# An antibody Fv against subtilisin inhibitor 1

How can one binder cover nonpolar side chains while also accommodating exposed backbone, small polar residues and an aspartate? This site on subtilisin inhibitor 1, from the grass family (Poaceae), poses that problem for an antibody Fv. Nothing here has been assayed: the structures and all effects on binding are a model's predictions.

Target sequence: MSTAKTSWPEVVGWPAAQAVTQVGTDRPDVAIEVLPSGTSVAPGFNRERVRVFFDGTGSVAATPVVG

Starting Fv: VH: QVQLVQSGAEVKKPGASVKVSCKASGYTDTLPYDHWVRQAPGQGLEWMGRIYPSLGVTKYAPRLQDRVTMTRDTSTSTVYMELSSLRSEDTAVYYCARLQLLDLFYYWGQGTTVTVSS VL: DVVMTQSPLSLPVTLGQPASISCKSSQSLLDSNGNNLLHWFQQRPGQSPRRLIYKASNRDSGVPDRFSGSGSGTDFTLKISRVEAEDVGVYYCMQTINDLDTFGQGTRLEIK

In silico complex, binder last:
């Protein structure tokens, strides 16, 4: 299937909106959800979705991954 | 440049409610993260809660969670804080603050004075 | 609740002299990425607060070089290398380690 990028460890600590831009550039085919860290999310894997969780300073709190 | 303009000063009686608005204007990103902070006369800052307007999700300080409600109107770029069952100790300046997720800057409203007196 | 304790609460300083403000938290503010989620705010008389330092040591844009932050875990310090008249105000530390942010009680800096 796709050999496209599925993980963005390099964006941890970035301003969340800049990480969204990077993910969108690398994977224009995915929908990006931007969420406060600790937000409850629906279970299940989605190969066309990347969730970006941010901490209280607005920085990416965890590695964004496809799923 | 983001500007946050809050609604005007209010005088309320004990037991009433107050709803303060905070309207964002200027060049804004699409992912704001908003806080409400109050300051009683001569006192320090007290965090009241936050709202993520994109989803309408909120978190409130435990001391206030039974009396505070934060909402938004995305069509007007406005967030609201409503405090019910007002007491004299709720007399304070109420600030909205917006964290922009693009540059991580905090932008502050001018403050809204709420006076609770009989 | 995470309790933030500042000292001193009142800090009279001579113009041009250094100032140092301590902030201690009741629990570690170090997150799993090694960031200290402790921030410093300044409130000048009659004005809204503004953030000076985020994540313990990062100066916000437009904040003069004379302000610096340090510390880790539970013990943090804000330093002003040479106090100027415009630095008069109240300084607050604030933590964001969990969903329930809290401020310290404030340190009033005055020129003596």
């Amino acid at each position: 299937m796709s050999t496209a990028k599925t993980s963005w460890p390099e964006v941890v600590g970035w301003p969340a909106a800049q990480a969204v831009t990077q993910v969108g550039t690398d994977r224009p085919d995915v929908a990006i959800e931007v969420l406060p860290s600790g937000t409850s999310v629906a279970p299940g894997f989605n190969r066309e979705r990347v969730r970006v969780f941010f901490d209280g300073t607005g920085s990416v709190a965890a590695t964004p991954v496809v799923g | 440049q983001v500007q946050l303009v809050q609604s005007g000063a209010e005088v309320k009686k004990p037991g009433a409610s107050v709803k303060v608005s905070c309207k964002a204007s200027g060049y804004t990103d699409t992912l704001p993260y908003d806080h409400w902070v109050r300051q009683a006369p001569g006192q320090g800052l007290e965090w009241m809660g936050r709202i993520y307007p994109s989803l309408g999700v909120t978190k409130y300080a435990p001391r206030l969670q039974d009396r505070v409600t934060m909402t938004r109107d995305t069509s007007t770029s406005t967030v609201y804080m409503e405090l019910s069952s007002l007491r004299s100790e709720d007399t304070a300046v109420y600030y909205c603050a917006r964290l922009q997720l693009l540059d991580l800057f905090y932008y502050w409203g001018q403050g809204t004075t709420v006076t609770v007196s009989s | 609740d995470v309790v933030m304790t500042q000292s001193p609460l009142s800090l009279p300083v001579t113009l041009g002299q250094p100032a140092s403000i301590s902030c201690k938290s009741s629990q570690s503010l170090l997150d799993s990425n090694g960031n200290n989620l402790l921030h410093w705010f300044q409130q000048r008389p009659g004005q809204s607060p503004r953030r000076l330092i985020y994540k313990a040591s990062n100066r916000d844009s437009g904040v003069p070089d004379r302000f610096s932050g340090s510390g880790s875990g539970t013990d943090f310090t804000l330093k002003i290398s040479r106090v100027e008249a415009e630095d008069v105000g109240v300084y607050y530390c604030m933590q964001t380690i969990n969903d329930l942010d809290t401020f310290g009680q404030g340190t009033r800096l005055e020129i003596k």

Numbering runs sequentially along each chain, and binder residues are marked heavy or light. Each variant is made from the best design so far, called the parent sequence.

## CDR-H2 and CDR-L1 at the target's backbone

Consider heavy Y52F: does predicted binding drop?

No, it climbs sharply. In CDR-H2, heavy Tyr52 rests against target Val34, Pro36 and Phe54 and hydrogen-bonds to the Val34 backbone. Phenylalanine keeps the packing and gives up the bond. Burying a hydroxyl on this nonpolar patch may cost more than the bond repays. The mutation is carried forward.

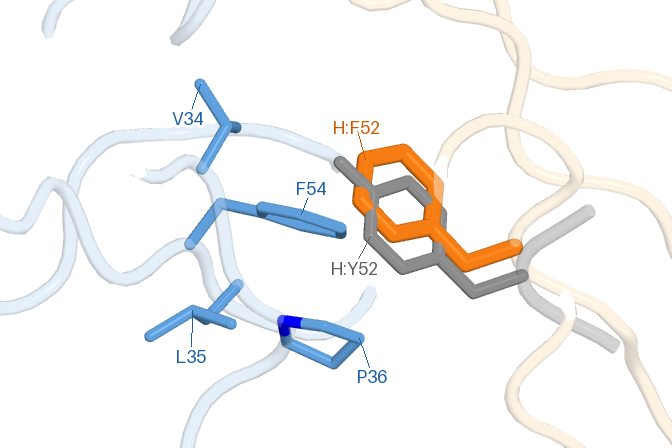
Heavy Y52F, with the old side chain in gray, the new one in orange, and target Val34, Leu35, Pro36 and Phe54 in blue. The close-ups each come from a single predicted structure, whose polar contacts are dashed; the discussion ignores those that don't recur across predictions.

Is light N33T expected to bind less well than the parent sequence?

No, about as well. Light Asn33 in CDR-L1 hydrogen-bonds to the backbone of target Ala61, whereas threonine leans on target Val12. The nonpolar contact may offset the lost bond. Asparagine stays.

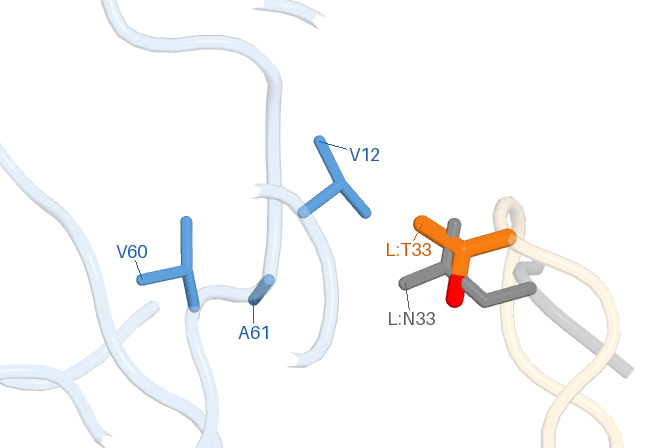
Light N33T beside target Val12, Val60 and Ala61.

## The heavy-chain loops

Is heavy L101P bad news for binding?

Yes, predicted binding suffers badly. Heavy Leu101 in CDR-H3 forms backbone-to-backbone hydrogen bonds with target Ala16 and Ala17 and nestles against Ala16, Phe54 and Gly58. With proline, the complex cannot be placed reliably. Proline lacks an amide hydrogen and restricts the backbone, which could disrupt this fit. Leucine stays.

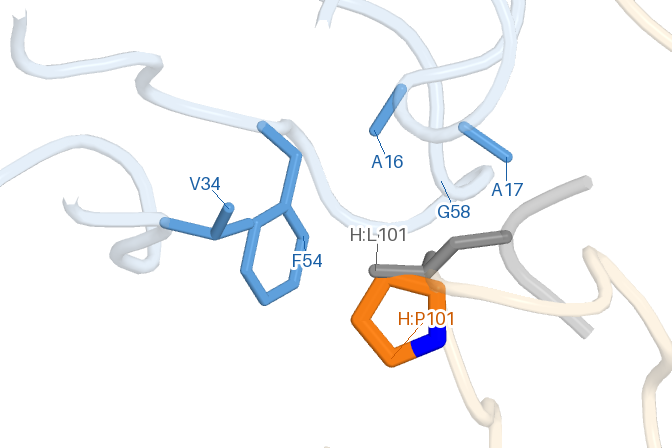
Heavy L101P with target Ala16, Ala17, Val34, Phe54 and Gly58.

How does heavy R50M compare with the parent sequence in predicted affinity?

It falls far short. Heavy Arg50 in CDR-H2 only grazes target Pro36. Methionine packs against that proline, but heavy Tyr33 loses its own contact there. Arginine may help position its neighbors, and it is retained.

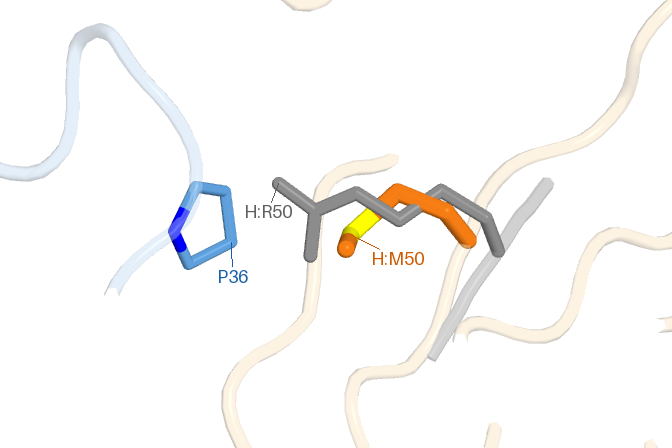
Heavy R50M next to target Pro36.

Is heavy S54E predicted to improve on the parent sequence?

Yes, it is an improvement. Neither serine nor glutamate makes a lasting target contact from this CDR-H2 position, so the contacts do not explain the gain. The mutation joins heavy Y52F in the parent sequence.

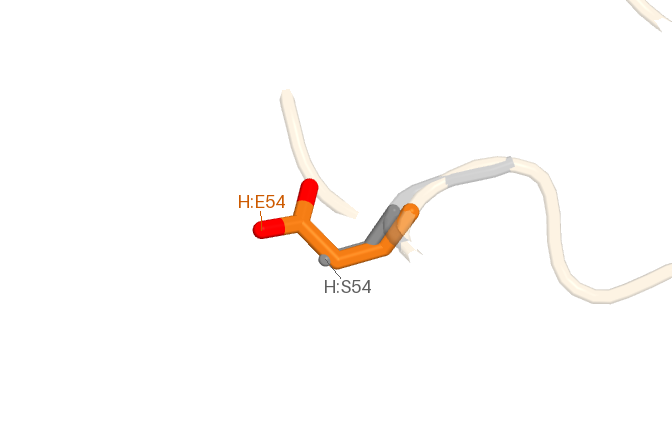
Heavy S54E, with no target residue near enough to draw.

Take heavy L101I: does modelled binding drop?

Yes, steeply. Leucine's backbone bonds to target Ala16 and Ala17, and its packing nearby, give way to a complex with no dependable arrangement. Isoleucine is similarly nonpolar and, unlike proline, keeps its amide hydrogen, but it branches close to the backbone. Both substitutions may therefore disturb a loop shape that leucine allows. The variant is discarded.

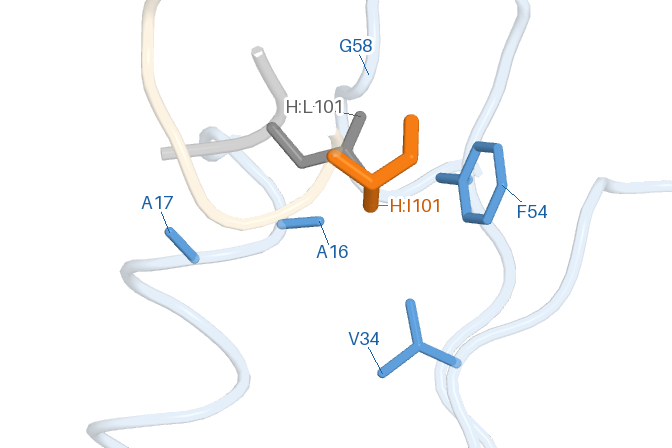
Heavy L101I with target Ala16, Ala17, Val34, Phe54 and Gly58.

Does heavy R50K bind less well than the parent sequence in the model?

Yes, less well. In the current parent sequence, heavy Arg50 lies against target Pro36, while lysine holds no steady contact. Together with the methionine result, this suggests that neither positive charge nor packing alone replaces arginine's long side chain and flat guanidinium group. Arginine stays.

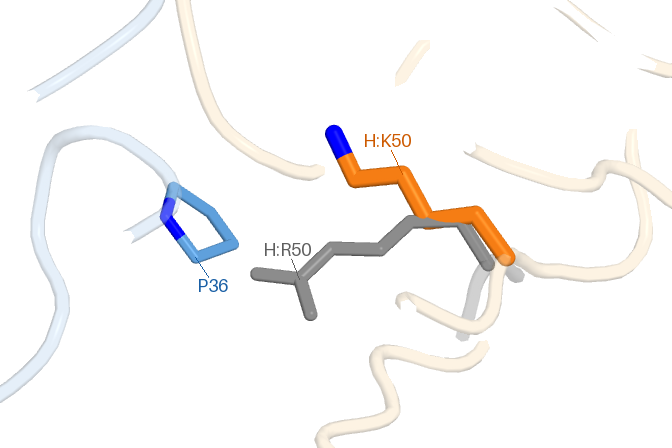
Heavy R50K near target Pro36.

Does heavy V57I hurt predicted binding?

No, it is roughly neutral. Valine and isoleucine both touch target Pro36 from CDR-H2, and the extra carbon finds no new partner. The parent sequence keeps valine.

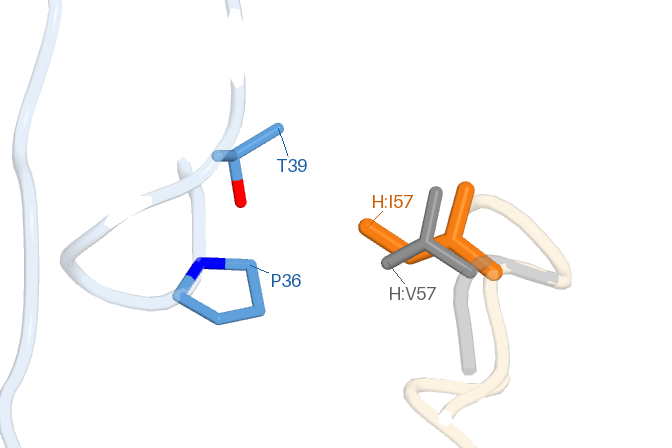
Heavy V57I with target Pro36 and Thr39.

Where does the computed affinity of heavy D103E stand against the parent sequence?

Far below it. Heavy Asp103 in CDR-H3 just brushes target Pro15, and glutamate makes no persistent contact. So small a contact change hardly explains the loss, though the shorter acid may help shape the loop. Aspartate is kept.

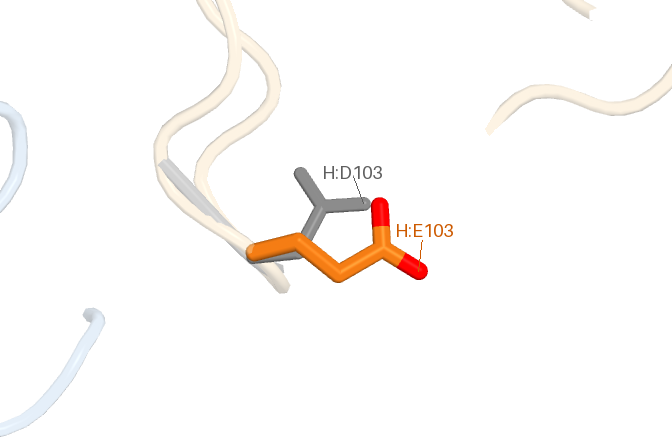
Heavy D103E, with no target residue within drawing range.

Would heavy L102E be a predicted step forward?

Yes, it would. At this CDR-H3 position, glutamate preserves leucine's packing against target Ala17 and its backbone hydrogen bond to target Gln18, although heavy Leu31 loses contact with Ala17. No new contact accounts for the gain. Perhaps glutamate's carbon stem supplies enough packing while its charged tip stays in water. The mutation is carried forward.

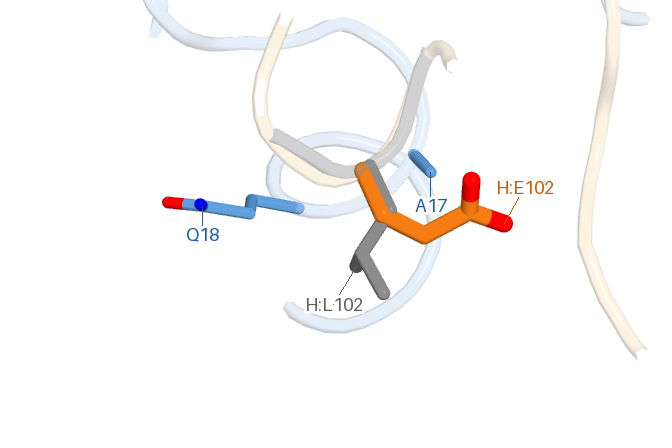
Heavy L102E beside target Ala17 and Gln18.

## The light-chain loops and CDR-H2

Judge light L37Y: does predicted binding fall?

Yes, it falls. Light Leu37 in CDR-L1 sits against target Asp55. Tyrosine keeps that contact and adds a hydrogen bond, and light Asp31 no longer holds its like charge close to Asp55. These changes look favorable and leave the decline unexplained, though the ring's bulk may carry a cost. Leucine stays.

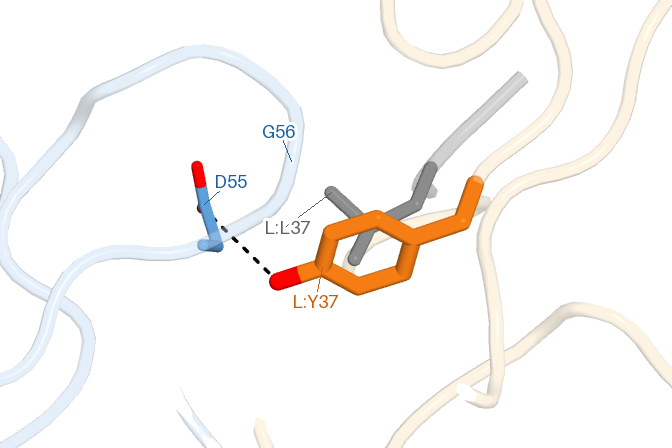
Light L37Y with target Asp55 and Gly56.

Is heavy L55E expected to bind more weakly than the parent sequence?

Yes, much more weakly. Heavy Leu55 in CDR-H2 meets target Leu35, a contact that glutamate loses. Heavy Tyr33 also leaves target Pro36, while heavy Leu31 regains target Ala17. A carboxylate probably suits this nonpolar stretch poorly, and the variant is set aside.

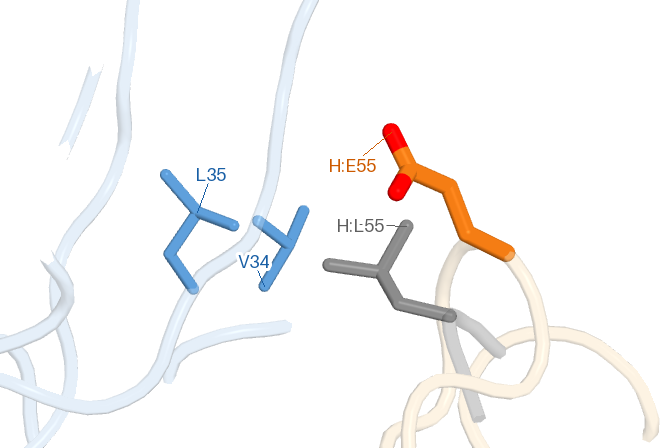
Heavy L55E near target Val34 and Leu35.

Does light K55M spell trouble for binding?

Yes, modelled binding weakens. Light Lys55 in CDR-L2 forms a salt bridge with target Asp55, hydrogen-bonds to Ser59 and touches Thr57. Methionine keeps only the Thr57 contact. Elsewhere, heavy Leu104 and light His39 gain contacts with target Thr57, light Asn33 trades its bond to target Ala61 for packing against Val12, and heavy Arg50 leaves target Pro36. The rearrangement apparently cannot make up for losing the charged amine, and lysine stays.

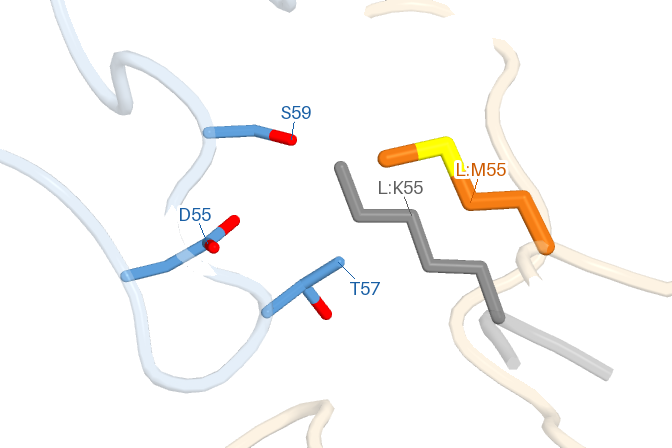
Light K55M with target Asp55, Thr57 and Ser59.

How does heavy V57I compare with the parent sequence now that heavy L102E is present?

Their predicted affinities match closely. Either side chain again rests on target Pro36, which suggests room for the extra carbon but no benefit from it. Valine remains.

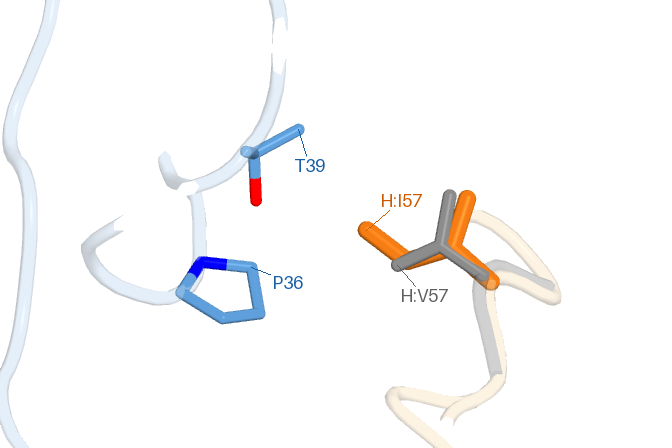
Heavy V57I beside target Pro36 and Thr39.

Is light D101P predicted to be an improvement?

No, it is a large step backward. Light Asp101 in CDR-L3 has no stable target contact, yet the proline variant yields no trustworthy binding geometry. Direct contacts cannot explain this, but proline may distort the loop or its fit with the heavy chain. Aspartate is retained.

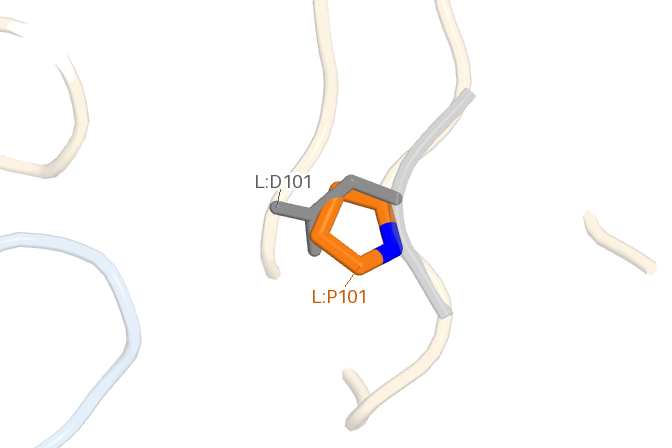
Light D101P laid onto the earlier design's pose, with no target residue close enough to draw.

## The whole interface

The best design combines heavy Y52F/S54E/L102E. It is predicted to bind far better than the starting Fv, and its interface is modelled with confidence.

Final Fv: VH: QVQLVQSGAEVKKPGASVKVSCKASGYTDTLPYDHWVRQAPGQGLEWMGRIFPELGVTKYAPRLQDRVTMTRDTSTSTVYMELSSLRSEDTAVYYCARLQLEDLFYYWGQGTTVTVSS VL: DVVMTQSPLSLPVTLGQPASISCKSSQSLLDSNGNNLLHWFQQRPGQSPRRLIYKASNRDSGVPDRFSGSGSGTDFTLKISRVEAEDVGVYYCMQTINDLDTFGQGTRLEIK

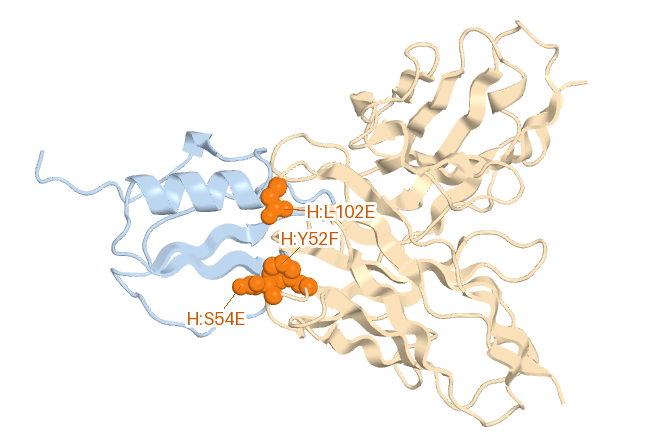
The final complex, with the target in pale blue, the binder in pale orange and the side chains of heavy Y52F/S54E/L102E as orange spheres.

The predictions favor a largely nonpolar cover for target Val34, Leu35, Pro36 and Phe54. This comes from heavy Phe52 in preference to tyrosine, together with heavy Tyr33, heavy Leu55 and either valine or isoleucine at heavy position 57. Beside them, heavy Arg50 does better than methionine or lysine.

At the start of the target's helix, they favor heavy Leu101 with its backbone bonds to Ala16 and Ala17, followed by heavy Glu102 and Asp103. Around target Asp55, they favor the positive charge of light Lys55 and leucine over tyrosine at light position 37.

Glutamate's predicted value depends on its location: it helps at heavy positions 54 and 102 but costs dearly at 55 and 103. The predictions also argue against proline or isoleucine at heavy position 101, and against proline at light position 101, even though the aspartate there makes no steady contact with the target.